Binding an oxidoreductase-like domain with a nanobody

The surface covered in this study lay on an oxidoreductase-like domain-containing protein from Gammaproteobacteria. It joined a stretch of helix and loop in the first half of the chain to a helix end and loop near the C terminus, and it mixed nonpolar side chains with polar groups and exposed backbone. The binder was a nanobody (VHH) of 122 residues.

Target sequence: MKPDTVTAMRGLITEVRNTMPFNLPAAALCAGPCRGCPKKLLEYLDQELEDWEQRLDNGEKPSLGDVSKFAKTCRRIHQALAANQLVEPL

Starting binder: DVQLVESGGGLVQPGGSLRLSCAASGFTSSIGAMGWFRQAPGKEREFIGAILWSSGITWYAYSEKGRFTISRDNSKNTLYLQMNSLRPEDTAVYYCAASSLRAVNEKNAKYWGQGTLVTVSS

Modelled complex:
């Protein structure tokens, strides 16, 4: 049985938090080429993760489109980070 | 390929200090970041901290309480871990690791040393 949208969104949040380098200091993020501004992308993503988590905790049910759009955003940010050698390419 | 060799482990009294070394050789130009990990008996390997190889910028696990300092020597391609105020719970095999990325963790570390044992015993 495939997960509902709440379970899917929570799973995505967990996977992103385990994959993205949120623990790197700003100096390390900015020490090399700054293509696509990894610091700002990670700040944006962290805010979006917290926002979705709060909305889910408050009982909101995301649409399938919400999950798909957020997953696409996460993939785009992942690709930008990979171009900066901060994560493995997808 | 990159080869990593740790040294400097041994037996030390509580409250003592120890400096571990990790000599990197081979195709070291491919190194983006290096880090230290440790594994106590019966426990999962845990991250201690890392250094960005080109700049020397360091960062540490949230659980790190400031007793450990990571540094490197450019001329020797050597990573160091200075451990102060050692406690029995610091007893572990200490591993050096390297990644081609600007970050290093258990999943993205491509090269690992064989480990050096540190025993802190009263």

Residues were numbered sequentially along each chain, without an antibody numbering scheme. None of these binders was made or assayed, so all structures and effects on binding were predictions.

At the start, the binder's CDR2 loop placed Ile57 against target Ala27 and Ala28, and Trp59 against target Leu24, Pro25 and Ala28. Its CDR3 loop met the target through Leu101, Arg102 and Ala103. In each round, a script edited the parent, meaning the best binder so far, and the variant was compared with it.

1. Leu52Ile/Ala109Pro decreased predicted affinity. In the parent, Leu52 of CDR2 only grazed target Ala28 and Ala31, and Ala109 of CDR3 had no consistent contact. The variant could not be placed reliably on the target, and this round did not separate the two edits. Neither was kept.

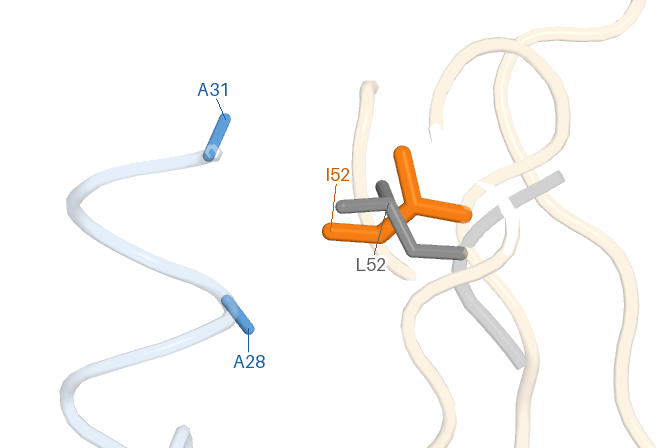
Leu52Ile beside target Ala28 and Ala31, with the old side chain in gray, the new one in orange and target residues in blue. Here and below, any dashes link polar atoms that lie close in one sampled model; the text goes by what most predictions agree on, which may be fewer bonds.

2. Leu52Ile alone had a negative predicted effect, so the parent stayed. The light contact with target Ala28 and Ala31 gave way to an uncertain binding position. Isoleucine branches closer to the backbone than leucine and may have fitted this parent's loop less well, although such marginal contacts explained little.

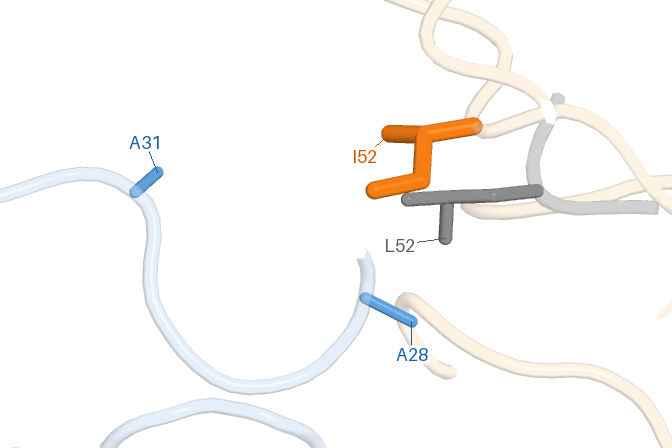
Leu52Ile near target Ala28 and Ala31.

3. With Leu52Ile/Lys107Arg, predicted affinity decreased. Binder Lys107, in CDR3, had brushed target Asn18, and the discarded variant gave no dependable structure of the complex. Because Leu52Ile was already unfavorable in this parent, the loss could not be assigned to arginine.

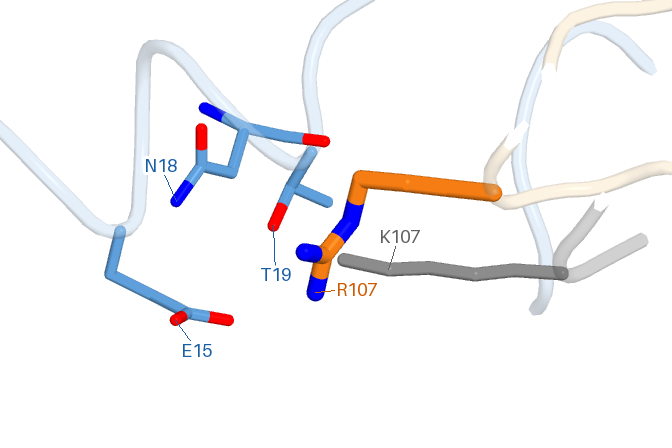
Lys107Arg with target Glu15, Asn18 and Thr19.

4. Ala103Val left predicted affinity about the same. The binder's alanine rested on target Leu24, and valine reached target Leu86 as well. A little more nonpolar bulk therefore fitted here, but brought no clear benefit and was not adopted.

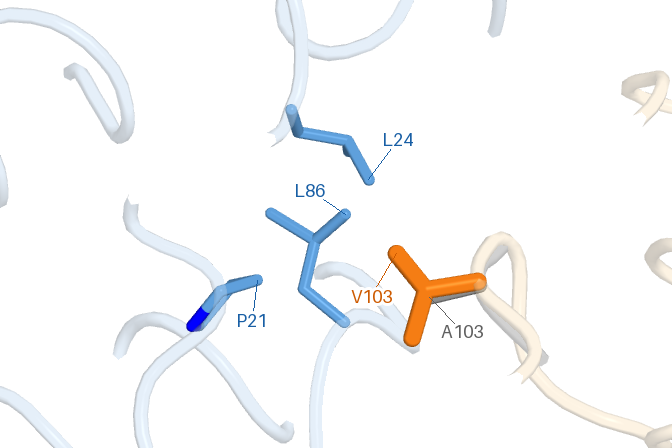
Ala103Val among target Pro21, Leu24 and Leu86.

5. The predicted effect of Arg102Gln was negative. Binder Arg102 had hydrogen-bonded to the backbone of target Ala28, Leu29 and Asn84 and lain against Gly32, Gln85 and Leu86, while its own backbone bonded to that of target Gln85. It thus bridged both parts of the site. The variant's placement was uncertain, plausibly because the shorter, neutral glutamine could not replace a guanidinium group that donates hydrogen bonds in several directions. Arginine stayed.

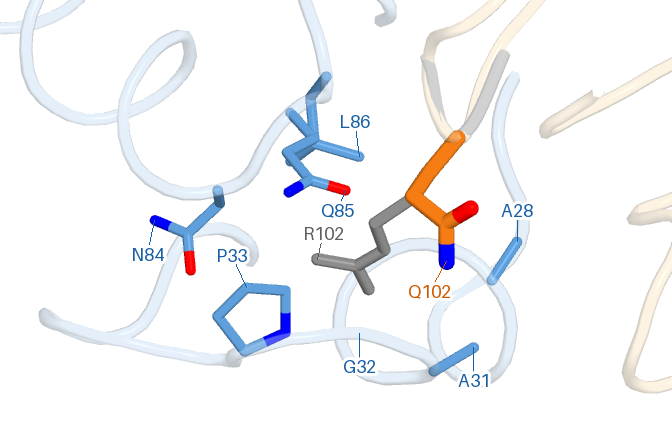
Arg102Gln with target Ala28, Gly32, Asn84, Gln85 and Leu86.

6. Leu101Val/Ala103Tyr increased predicted affinity and became the parent. Binder Val101 kept leucine's contacts with target Gln85, Val87 and Glu88 and added Leu86. Where alanine had met only target Leu24, Tyr103 also lay against target Pro21 and Asn23 and hydrogen-bonded to the latter. Elsewhere, binder Ser100 gained a hydrogen bond to target Glu88, binder Asn105 gained one to the backbone of target Asn18, and binder Trp59 lost contact with target Ala28. A broad ring probably suited the proline and leucine surface, but neither edit could take sole credit.

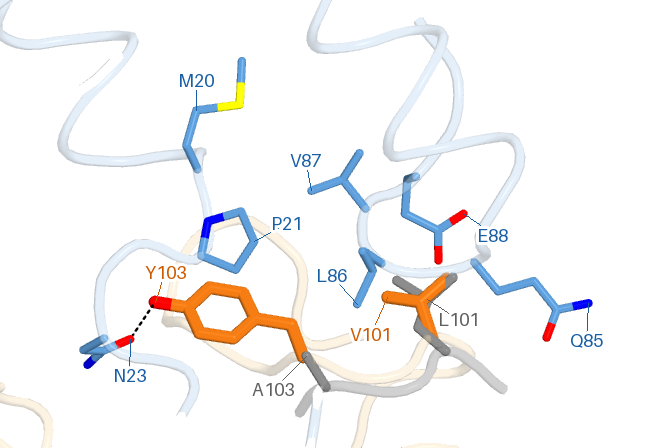
Leu101Val/Ala103Tyr with target Met20, Pro21, Asn23 and Gln85 through Glu88.

7. Trp59Leu/Tyr103Phe had a strongly negative predicted effect and was dropped. In the parent, Trp59 covered target Asn23, Leu24 and Pro25, while Tyr103 engaged the same target loop. The edits removed a large ring at one position and a hydroxyl at the other, leaving no trustworthy model of the complex. This round alone could not show which loss mattered.

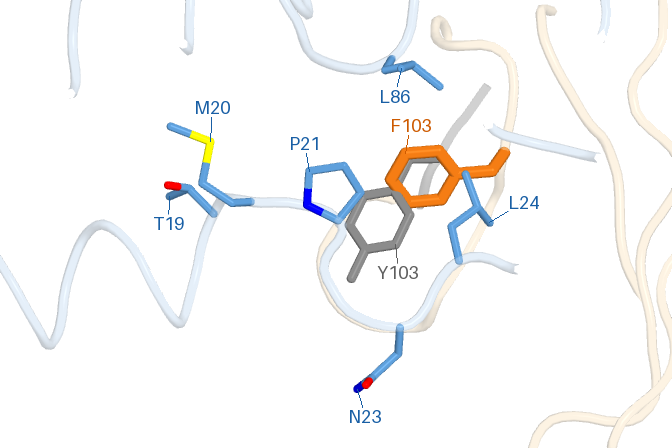
Tyr103Phe near target Pro21, Asn23, Leu24 and Leu86.

8. For Thr28Ile/Leu52Ile, the predicted effect was positive, and both edits were carried forward. Binder position 28, in CDR1, had no consistent target contact before or after. Binder position 52 sat against target Ala28 with either side chain, and binder Arg102 lost its packing against target Gln85. These contacts did not explain the gain. Since Leu52Ile had been unfavorable earlier, either its partner edit or the altered CDR3 may have made the difference.

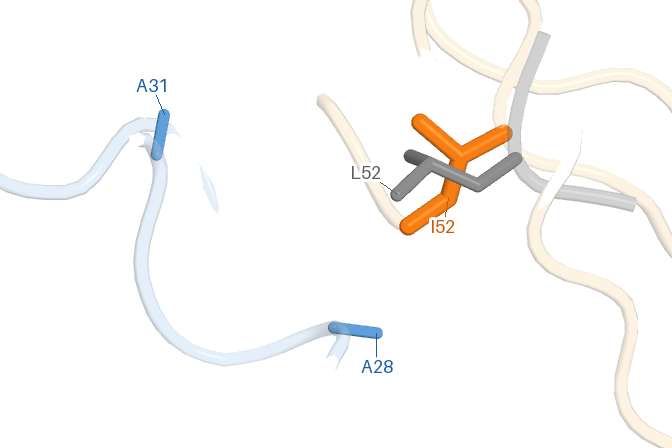
Leu52Ile alongside target Ala28 and Ala31.

9. Lys107Tyr increased predicted affinity, giving a new parent. Both the old and the new binder side chain lay against target Asn18, so no new partner accounted for the gain. A flat, fairly rigid ring may have covered the asparagine better than a flexible, charged lysine did.

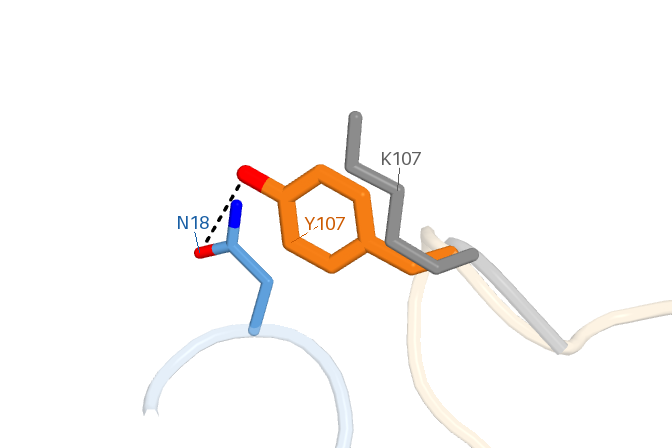
Lys107Tyr beside target Asn18.

10. After Asn105Ile, predicted affinity decreased sharply, and the parent was retained. This CDR3 asparagine had hydrogen-bonded to the backbone of target Asn18. Isoleucine has no polar side-chain group to do that job, which may be why the variant found no well-defined position on the target.

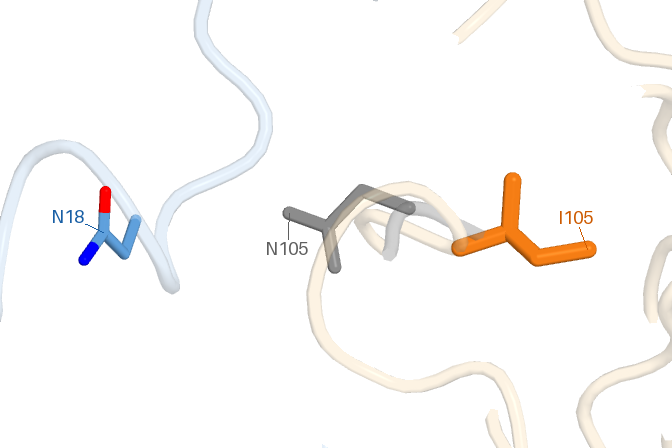
Asn105Ile near target Asn18, with the variant superimposed on the parent's pose.

11. Thr58Asn/Ser100Gly was roughly neutral in its predicted effect and was not kept. Binder position 58, in CDR2, only skimmed target Pro25 in either form. Glycine at binder position 100 gave up serine's hydrogen bond to target Glu88 and retained only a faint contact. That bond seemed to be worth little, perhaps because water could satisfy the glutamate equally well.

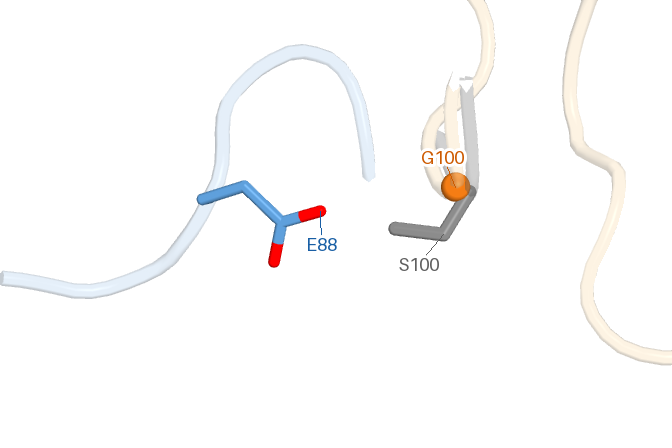
Ser100Gly next to target Glu88.

12. Asn105Val produced a large decrease in predicted affinity and was rejected. Valine lost the bond to the backbone of target Asn18 and made no lasting contact in its place. Binder Tyr107 shifted from target Asn18 to Thr19, and binder Arg102 lost its bond to the backbone of target Leu29. The asparagine therefore appeared to help position neighboring parts of CDR3 as well.

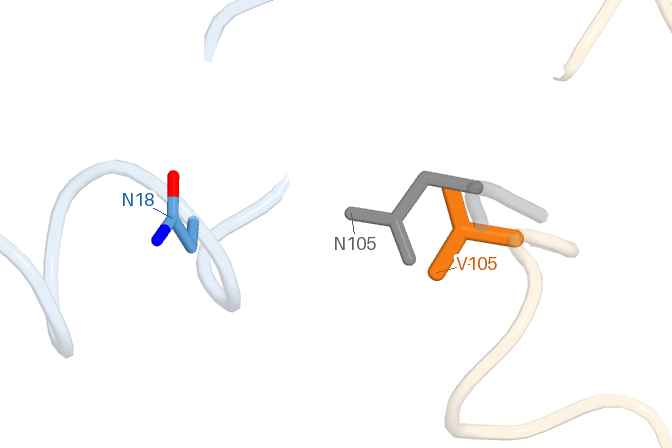
Asn105Val beside target Asn18.

13. The predicted effect of Val101Leu/Tyr103Ser was strongly negative, leaving the parent in place. Binder Val101 had lain along target Gln85 through Glu88, and binder Tyr103 had covered target Pro21 and Leu24 while bonding to Asn23. No reliable arrangement emerged for the variant. Loss of the ring was a plausible cause, although the return to leucine could have contributed.

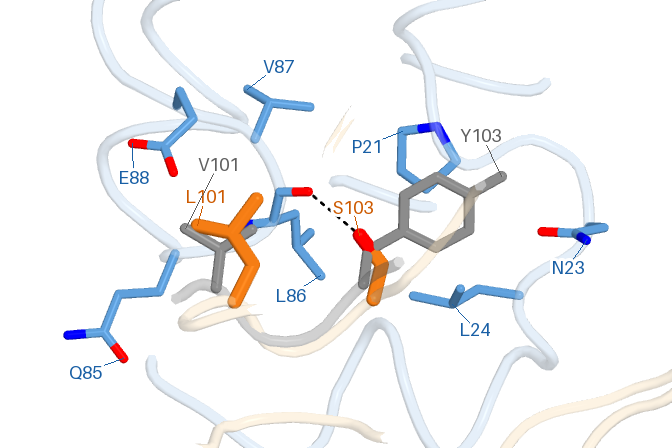
Val101Leu/Tyr103Ser with target Pro21, Asn23, Leu24 and Gln85 through Glu88.

14. Trp59Leu by itself greatly decreased predicted affinity and was discarded. The binder's indole had spread across target Asn23, Leu24 and Pro25, and without it the binding position became uncertain. Leucine is also hydrophobic, so the breadth and flatness of tryptophan probably mattered. This edit was sufficient to account for the loss in round 7, though the parent had since changed.

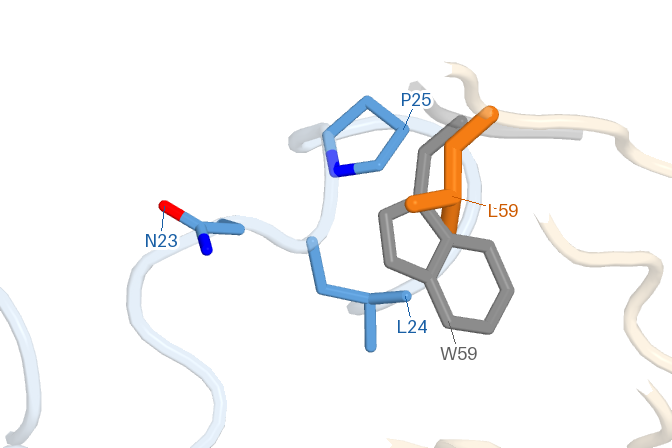
Trp59Leu against target Asn23, Leu24 and Pro25.

15. Ile57Tyr/Asn105Tyr had a large negative predicted effect, and neither edit was retained. Binder Ile57 had rested on target Ala27 and Ala28, and binder Asn105 had bonded to the backbone of target Asn18. With bulky rings at both positions, the complex could not be modelled with confidence. Given rounds 10 and 12, losing the asparagine might have been enough, so the effect of Ile57Tyr remained unknown.

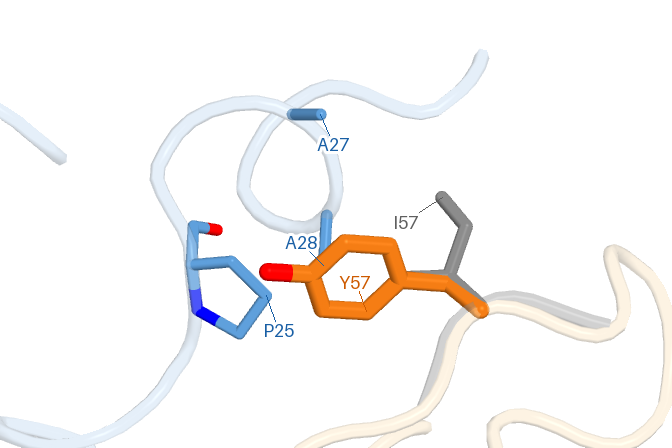
Ile57Tyr near target Pro25, Ala27 and Ala28, with the variant superimposed on the parent's pose.

16. With Tyr103Phe alone, predicted affinity was essentially unchanged, and tyrosine stayed. Phenylalanine lost the hydrogen bond to target Asn23, kept the contacts with target Pro21 and Leu24, and added Met20. This suggested that the ring mattered more than the hydroxyl, and it again pointed to Trp59Leu as the costly edit in round 7.

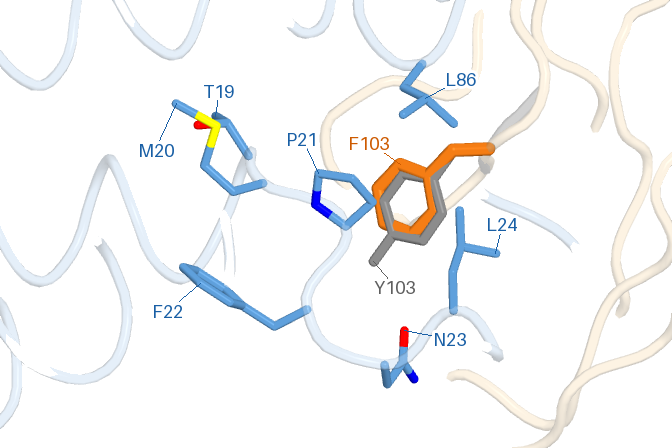
Tyr103Phe with target Thr19 through Leu24 and Leu86.

17. Tyr103Ile caused a steep decrease in predicted affinity and was not adopted. It removed the ring that had covered target Pro21 and Leu24, along with the hydroxyl, and left no dependable placement. Since phenylalanine had been tolerated, the likely problem was shape, with a short, branched side chain unable to span the same surface. Valine had been neutral in round 4, but there it had replaced only alanine.

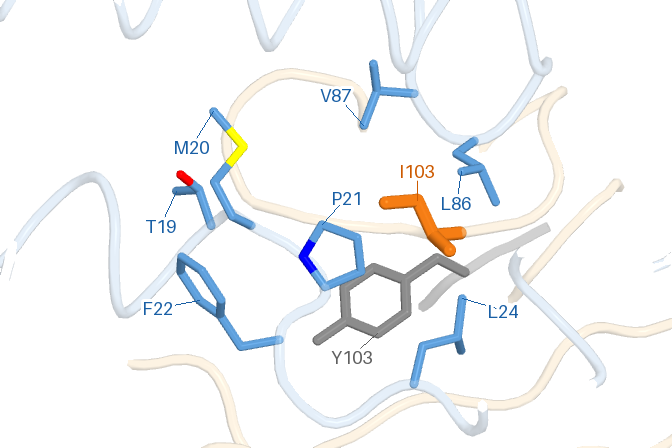
Tyr103Ile among target Met20, Pro21, Leu24, Leu86 and Val87.

18. Ser100Gly/Val101Ile made no appreciable difference to predicted affinity, so the parent stood. Binder Gly100 lost the bond to target Glu88 and had no consistent contact. Binder Ile101 still met target Gln85, Val87 and Glu88, but no longer Leu86. As in round 11, the serine's bond looked dispensable, although its removal was never tested alone.

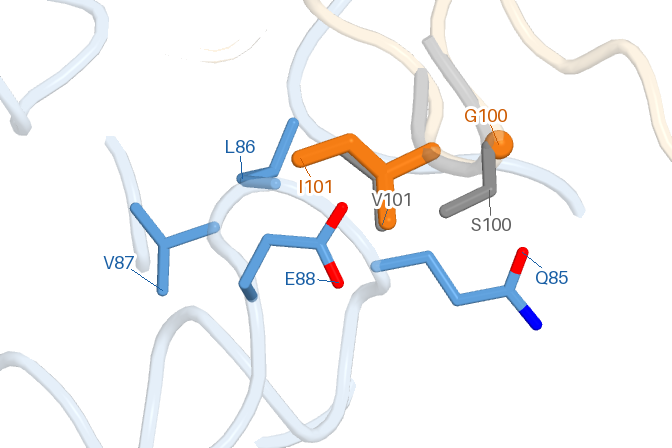
Ser100Gly/Val101Ile along target Gln85, Leu86, Val87 and Glu88.

19. For Thr58Arg/Trp59Val, the predicted effect was strongly negative, and the pair was dropped. Binder Thr58 had only brushed target Pro25, whereas binder Trp59 had covered target Asn23 through Pro25. The variant's position was unresolved. Loss of the indole was the likelier cause in light of round 14, but a cost from arginine could not be excluded.

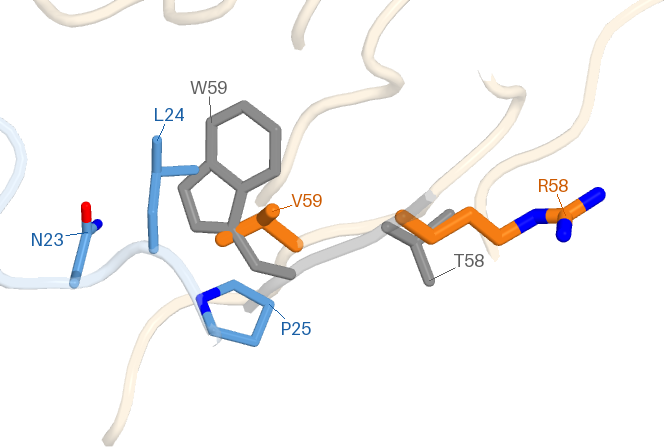
Thr58Arg/Trp59Val with target Asn23, Leu24 and Pro25.

The best design overall was the one from round 9. It carried Thr28Ile/Leu52Ile/Leu101Val/Ala103Tyr/Lys107Tyr, its interface was modelled with confidence, and its predicted affinity was far above that of the starting binder.

Final binder: DVQLVESGGGLVQPGGSLRLSCAASGFISSIGAMGWFRQAPGKEREFIGAIIWSSGITWYAYSEKGRFTISRDNSKNTLYLQMNSLRPEDTAVYYCAASSVRYVNEYNAKYWGQGTLVTVSS

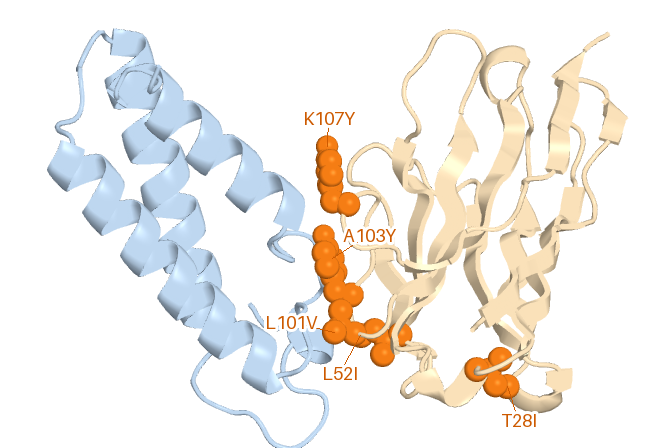
The whole final complex, with the target in pale blue, the binder in pale orange and side chains that differ from the start as orange spheres.

Against this target, the predictions favored a CDR3 that joined both parts of the site. Binder Arg102 supplied a long hydrogen-bond donor for the backbone of target Ala28, Leu29 and Asn84, and binder Asn105 supplied a small amide for the backbone of target Asn18. Binder position 103 did best with an aromatic ring, tyrosine or phenylalanine, over target Pro21 and Leu24. A branched nonpolar residue such as valine suited binder position 101, along target Gln85 through Glu88, and tyrosine was preferred to lysine at binder position 107.

In CDR2, the predictions favored the broad ring of Trp59 over target Asn23 through Pro25. Binder Ile57 and Ile52 covered the neighboring alanines, although the value of Ile52 was unclear, and binder positions 58 and 100 appeared to allow some variation. The changes to avoid, by these predictions, were a smaller aliphatic residue at binder position 59, glutamine at 102, loss of the ring at 103, and a nonpolar replacement for the asparagine at 105.